# Substitutions in a minibinder against an Aspergillus EthD domain-containing protein

The surface covered by the binder was a set of β-strands and neighboring loops, where aromatic side chains lay among small polar ones. It belonged to an EthD domain-containing protein from Aspergillus, possibly a single domain of it, and the binder was an 84-residue miniprotein. All structures and binding outcomes were computed, and none was measured.

Target sequence: MPKDLTFNVHYTDEFSHNFYGDGKKLAGNMREIYHDQNIEFPDDFDSTMTVPPVHFMQVSASDDVDVEKLKAVHVPAGLDVEIHEWHM

Starting binder sequence: SRRRLRRFMRRLADEGERLAREGYSREEIEEILRRIAEEEGLDVEVVMDPEEARERRMPLIGYGAFRDRDGRYRQIFVFAHPRQ

Backbone model:
Amino acid sequence: MPKDLTFNVHYTDEFSHNFYGDGKKLAGNMREIYHDQNIEFPDDFDSTMTVPPVHFMQVSASDDVDVEKLKAVHVPAGLDVEIHEWHM
Amino acid sequence: SRRRLRRFMRRLADEGERLAREGYSREEIEEILRRIAEEEGLDVEVVMDPEEARERRMPLIGYGAFRDRDGRYRQIFVFAHPRQ
């Protein structure tokens, strides 16, 4: 049974926002960060229209992916990445 | 699953905008949308107050935005309960 994950991403400052981008660019950066974790990111992040915005993406991961290991992956400075498994 | 969530989000967009145009309060819309989520088999929280949403410590899994008939910007945040 695949796991349902949500990635919630915040930037720590405006420089980080400009550097990592949003939407498809952010999705590409996330693939690079998690390239060895056997998860498949969709093409694009959604975002809220709040200030600051919340960027979020629903990801399906295979049942053998360890979510605690995903949370332990080193994230570059400037990004705050929250990974949550959720269920109905 | 993502399919149930997608279906709920479509209903949320349709019903949220309609209810706002009909003059329902934020709290009334939240309750109605929460009931719709239950019908879809989703255990979620629905929040329309942006300040309350900012203070939530729950995963964000859905978001909608629309303007009501007065041109006021309305937002709807959908939070999941994390797996424990």

The target's strands presented Thr6, Asn8, Phe56, Gln58, His84 and Trp86, and its loops added Thr48, Met49, Thr50, Val54 and Met88. Each step changed the best design so far and was compared with it. Substitutions always refer to the binder.

## Step 1: Ser1Ile + Ile61Asn

The predicted effect of Ser1Ile + Ile61Asn was strongly negative. Binder Ser1 had only grazed the target, but Ile61, in the second strand, had packed against target Thr6, Gln58 and Trp86 and made a backbone hydrogen bond to Gln58. Polar asparagine may have filled that site poorly, although no reliable pose emerged to show it.

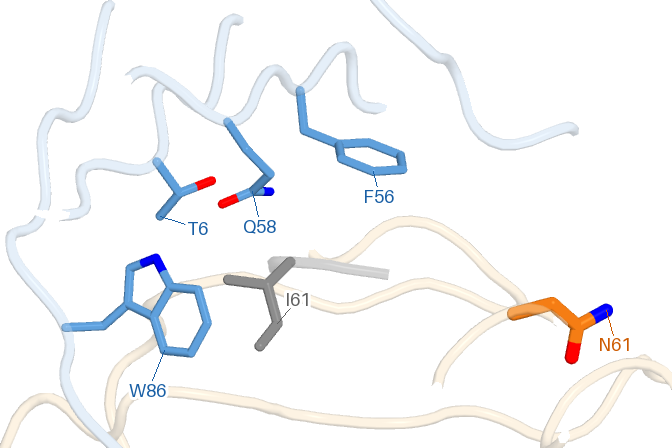
Ile61Asn is overlaid on the earlier pose, with the old side chain gray, the new one orange, and target Thr6, Phe56, Gln58 and Trp86 blue. Here and below, any dashes link polar atoms that lie close in one sampled model; only those that persist from model to model count as bonds in the text.

## Step 2: Pro59His + Leu60Asn

Pro59His + Leu60Asn ranked lower than the starting design. In this binder loop, Pro59 had rested on target His84, while Leu60 had packed against target Val54 and Phe56 and hydrogen-bonded through its backbone to Thr6 and Asn8. The variant's placement was uncertain, but losing both a rigid ring and a hydrophobic side chain could explain the decline.

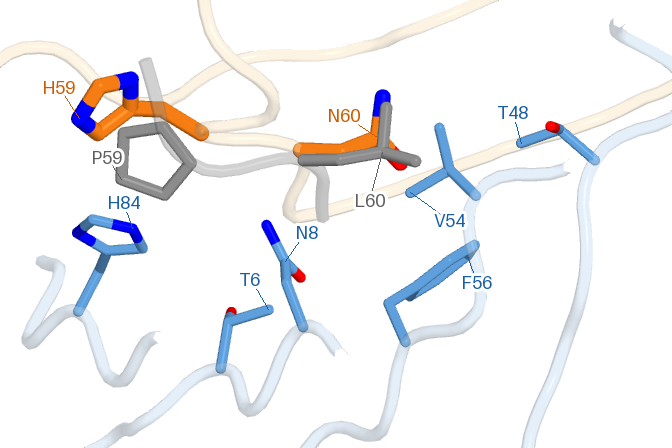
Pro59His and Leu60Asn are shown with target Thr6, Asn8, Val54, Phe56 and His84.

## Step 3: Pro59Leu + Gly62Phe

The calculation disfavored Pro59Leu + Gly62Phe and could not place the variant with confidence. Leucine kept the position facing target His84 nonpolar but lacked proline's backbone restraint. Binder Gly62 had lain at the edge of contact with target Phe56, where an added ring may have had no room.

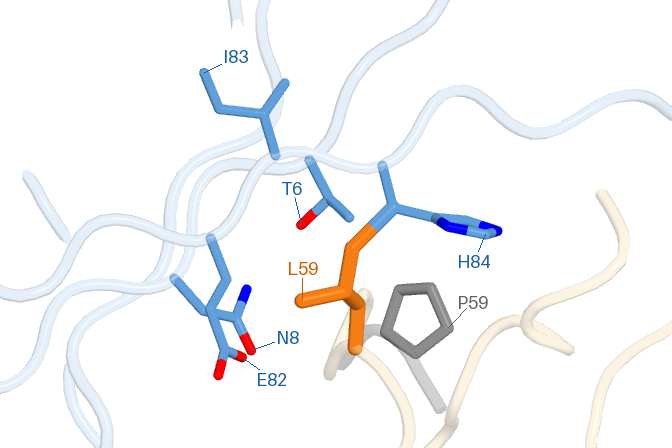
Pro59Leu is shown near target Glu82, Ile83 and His84.

## Step 4: Leu60Trp + Ile61His

Leu60Trp + Ile61His underperformed by a wide margin in silico, giving no dependable pose. Aliphatic side chains that had fitted against target Val54, Phe56 and Trp86 became flat, more polar rings. Shape may therefore have mattered as well as hydrophobicity. The starting design remained the best so far.

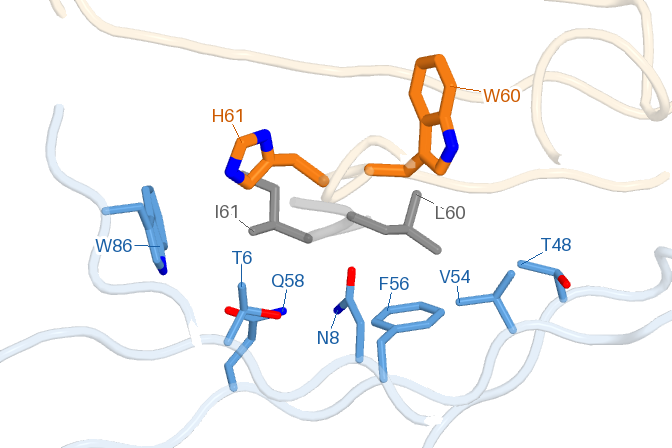
Leu60Trp and Ile61His are overlaid on the earlier pose beside target Val54, Phe56, Gln58 and Trp86.

## Step 5: Met9Phe + Glu40His

The predicted effect of Met9Phe + Glu40His was strongly positive, and both substitutions were carried forward. Neither original residue had made steady contact with the target. Phe9, in the binder's first helix, now packed against target Gln58 and Trp86, while His40, in the second helix, just brushed target Met88.

Nearby, binder Arg6 came to rest on target Gln58, and binder Arg2 gained contact with target Val59 and a backbone hydrogen bond to Asp4. Binder Arg4 left target Met88, binder Leu5 left target Gln58, and binder Leu60 lost its bond to target Thr6. A rigid phenyl ring is well suited to covering a tryptophan and the flat amide of a glutamine. This was a plausible source of the gain, although the two substitutions were not tested separately.

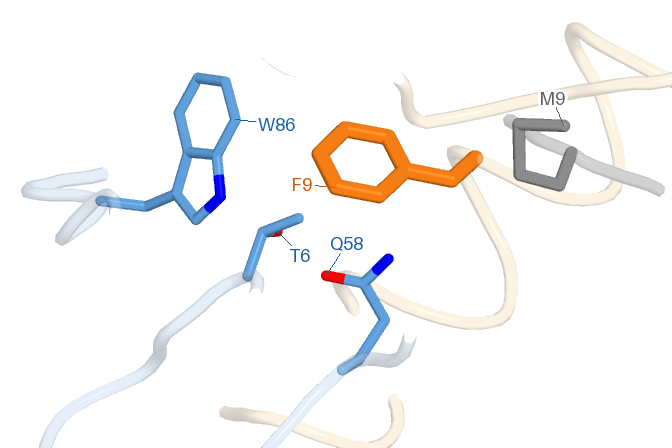
Met9Phe is shown near target Thr6, Gln58 and Trp86, with the old binder overlaid on the new pose.

## Step 6: Leu60Asp + Tyr73Phe

Leu60Asp + Tyr73Phe ranked far below the best design so far, and its pose was unresolved. Binder Tyr73, in the third strand, had only skimmed target Met49. The more drastic change was at binder position 60, where a carboxylate replaced the leucine covering target Val54 and Phe56. Burying a charge against nonpolar groups is usually costly.

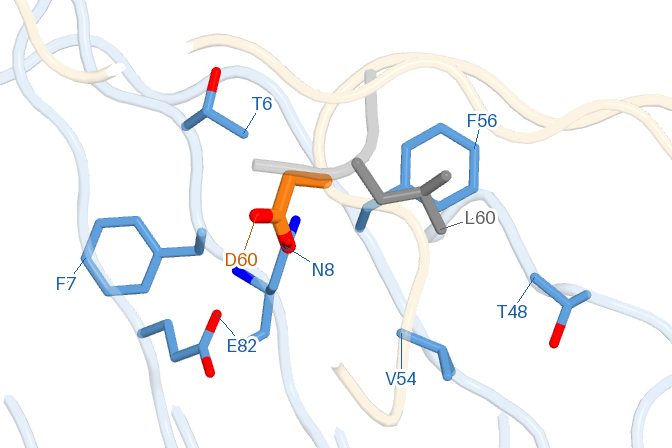
Leu60Asp is overlaid on the earlier pose near target Asn8, Thr48, Val54 and Phe56.

## Step 7: Leu60Asp + Tyr73His

Leu60Asp + Tyr73His was heavily disfavored by the calculation, again without a trustworthy pose. Changing the residue that had faced target Met49 to histidine instead of phenylalanine brought no rescue. This pointed toward the shared aspartate, though it did not isolate it.

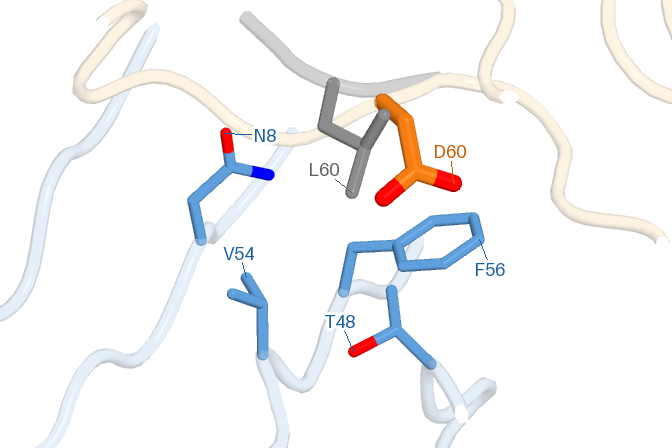
Leu60Asp is superimposed on the earlier pose beside target Asn8, Thr48, Val54 and Phe56.

## Step 8: Tyr63Phe + Pro82Arg

Tyr63Phe + Pro82Arg markedly underperformed in silico. In the binder's second strand, Phe63 still packed against target Thr48, Met49 and Phe56, but without a hydroxyl it lost the hydrogen bond to the Met49 backbone. In the third strand, Arg82 kept proline's contact with target His84 but lost that with Trp86.

Binder Arg2 and Arg6 also gave up their recently gained contacts. New ones, including binder Arg83 with target Glu85, evidently did not compensate.

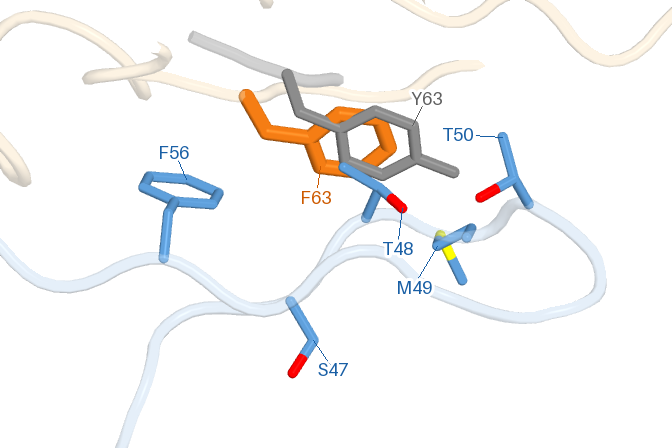
Tyr63Phe is shown with target Thr48, Met49, Thr50 and Phe56.

## Step 9: Arg57Val + Leu60Gly

For Arg57Val + Leu60Gly, the predicted effect was large and negative, and no credible pose was found. Valine could not maintain the salt bridge from binder Arg57 to target Glu82, and glycine left no side chain to cover target Val54 and Phe56. Either loss from this loop could have contributed.

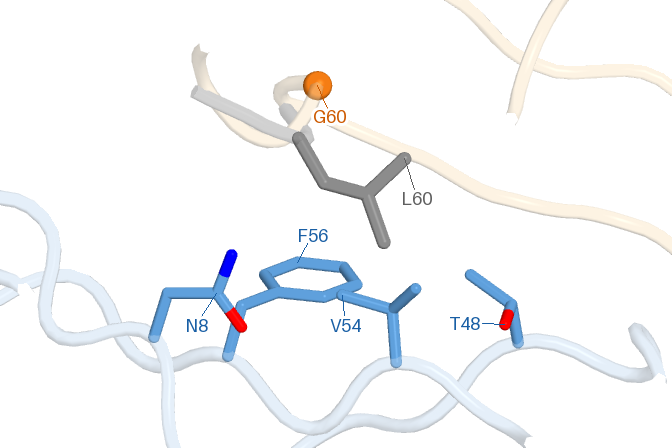
Leu60Gly is shown near target Asn8, Thr48, Val54 and Phe56.

## Step 10: His81Arg + Arg83Ala

His81Arg + Arg83Ala outperformed the best design so far in silico and replaced it. Binder position 81, in the third strand, only grazed target Trp86 both before and after, and loop position 83 had no steady contact in either form. Binder Pro82 even lost its packing against target Trp86. The contacts did not explain the gain.

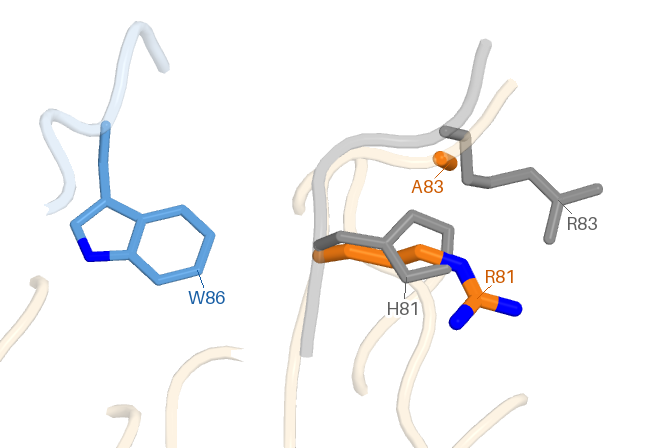
His81Arg and Arg83Ala are shown with target Trp86.

## Step 11: Leu42Ile + Tyr63Phe

Leu42Ile + Tyr63Phe ranked much lower than the best design so far. Leu42, in the binder's first strand, had reached target Trp86 and Met88, whereas isoleucine, which branches closer to the backbone, reached only Met88. Phe63 again kept its packing but lost the bond to target Met49, and binder Phe9 slipped off target Gln58.

Binder Arg57 gained salt bridges to target Asp80 and Glu82, apparently too little to offset these losses. The repeated result suggested that the Tyr63 hydroxyl mattered.

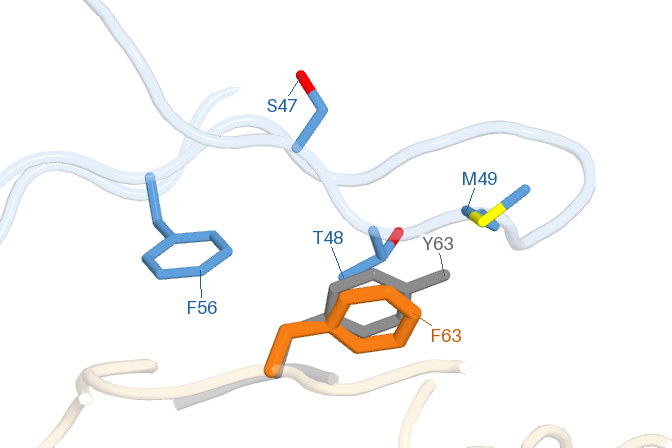
Tyr63Phe is shown beside target Ser47, Thr48, Met49 and Phe56.

## Step 12: Phe9Leu + Leu60Tyr

The calculation strongly disfavored Phe9Leu + Leu60Tyr. The smaller Leu9 retained target Trp86 but no longer reached Gln58. Binder Tyr60 kept target Phe56, lost Val54, and traded the backbone hydrogen bond to Asn8 for one to Gln58. The binder's pose shifted, perhaps because tyrosine did not fit the space leucine had occupied.

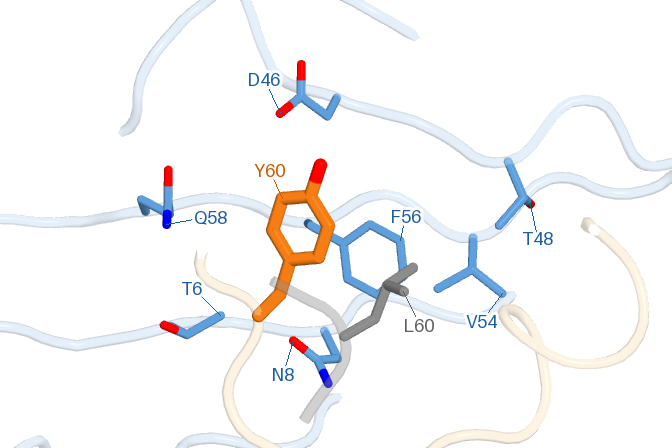
Leu60Tyr is shown with target Asn8, Val54, Phe56 and Gln58.

## Step 13: Ser1Tyr + Leu5Phe

Ser1Tyr + Leu5Phe underperformed substantially in silico. At the binder's N-terminus, Tyr1 made only glancing contacts with target Asp4 and Trp86. Leu5, in the first helix, had nestled among target Asp4, Trp86 and Met88, but phenylalanine kept only Met88, suggesting a poorer fit. Binder Arg6 also lost target Gln58.

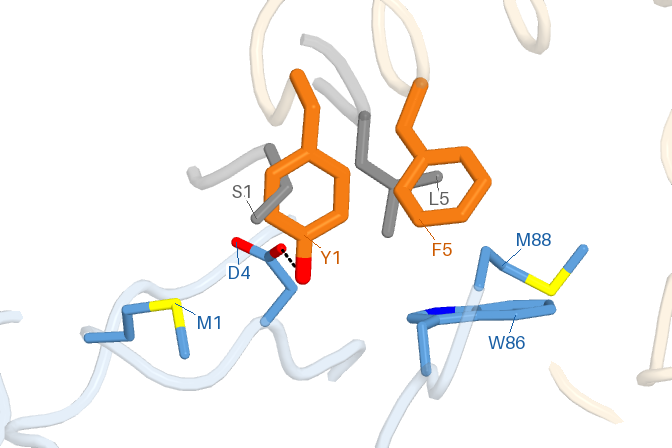
Ser1Tyr and Leu5Phe are shown with target Met1, Asp4, Trp86 and Met88.

## Step 14: Phe9Tyr + Gln75Val

Phe9Tyr + Gln75Val had a strongly negative predicted effect. Binder Val75, in the third strand, gained packing against target Thr50, but Tyr9 lost all steady contact with the target, possibly because its hydroxyl could not be accommodated beside Gln58 and Trp86. Binder Arg6 and Leu42 also lost their contacts with those two residues, respectively, and binder Leu60 lost its bond to target Asn8.

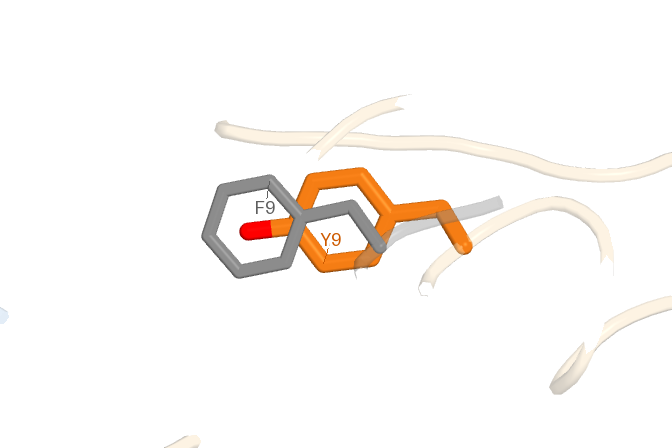
Phe9Tyr is shown with the old binder overlaid on the new pose and no target residue close enough to be drawn.

## Step 15: Leu5Ile + Gln75Tyr

Leu5Ile + Gln75Tyr ranked far lower than the best design so far. Binder Tyr75 packed against target Met49 and Thr50, which glutamine had only brushed. However, Ile5 kept only target Met88, binder Phe9 lost target Gln58 and Trp86, and binder Arg6 lost Gln58 too. Loosening the first helix apparently outweighed both the new packing and the salt bridges gained by binder Arg57.

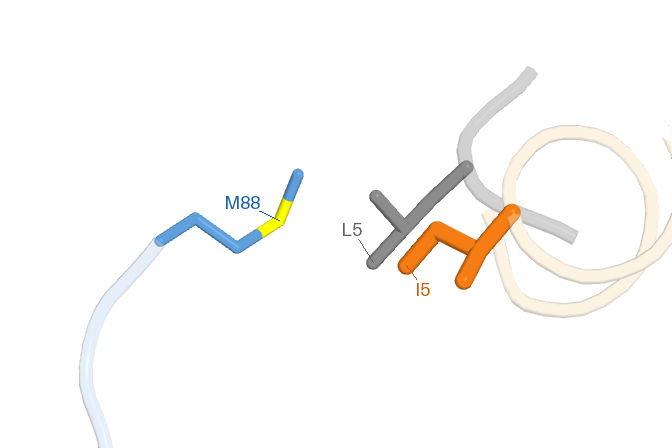
Leu5Ile is shown near target Met88, with the old binder overlaid on the new pose.

## Step 16: Pro59Glu + Gly62Ser

Pro59Glu + Gly62Ser was sharply disfavored by the calculation, and its pose remained uncertain. Binder Pro59 had packed against target His84 and Trp86, a role poorly suited to flexible, charged glutamate. Serine may also have crowded the position that glycine had occupied near target Phe56.

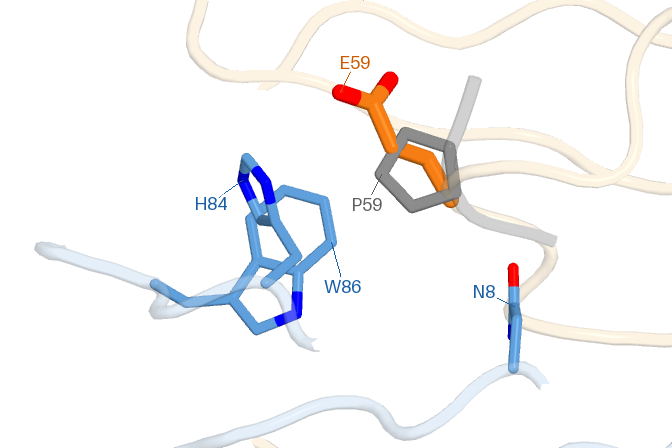
Pro59Glu is shown with target Asn8, His84 and Trp86.

## What the target wants from a binder

The best design overall came from step 10 and carried Met9Phe + Glu40His + His81Arg + Arg83Ala. It ranked far above the start, with a confidently predicted interface.

Final binder sequence: SRRRLRRFFRRLADEGERLAREGYSREEIEEILRRIAEEHGLDVEVVMDPEEARERRMPLIGYGAFRDRDGRYRQIFVFARPAQ

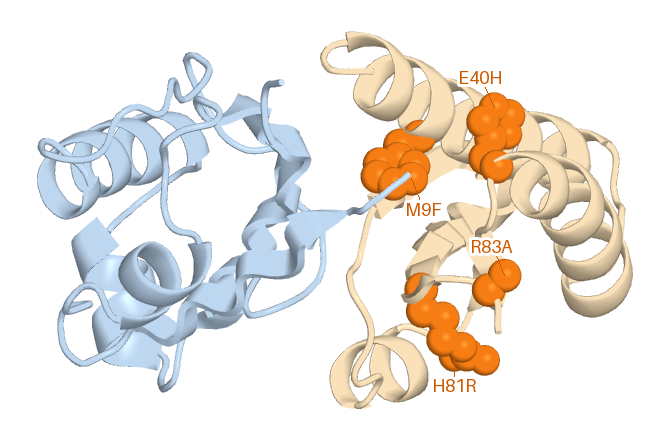
The final complex is shown with the target pale blue, the binder pale orange, and side chains that differ from the start as orange spheres.

The predictions favored close nonpolar packing around target Trp86, supplied by binder Leu5, Phe9, Leu42, Pro59 and Ala80. Both leucines also covered target Met88, while Phe9 and Arg6 lay against target Gln58. Around target Phe56, they favored binder Leu60, with its backbone bonded to target Asn8, and binder Tyr63, with its hydroxyl bonded to the backbone of target Met49. Binder Phe77 extended this patch over target Thr48 and Thr50.

Because substitutions came in pairs, each positional preference remained an inference. The calculations argued against polar or charged residues at binder positions 59 to 61, a much larger or smaller side chain at 60, and any side chain at 62. They also disfavored variants carrying seemingly conservative swaps: isoleucine at 5 or 42, phenylalanine at 5 or 63, and leucine or tyrosine at 9. Extra salt bridges or packing at the margins did not make up, in the predictions, for a poorer fit around target Trp86 and Phe56.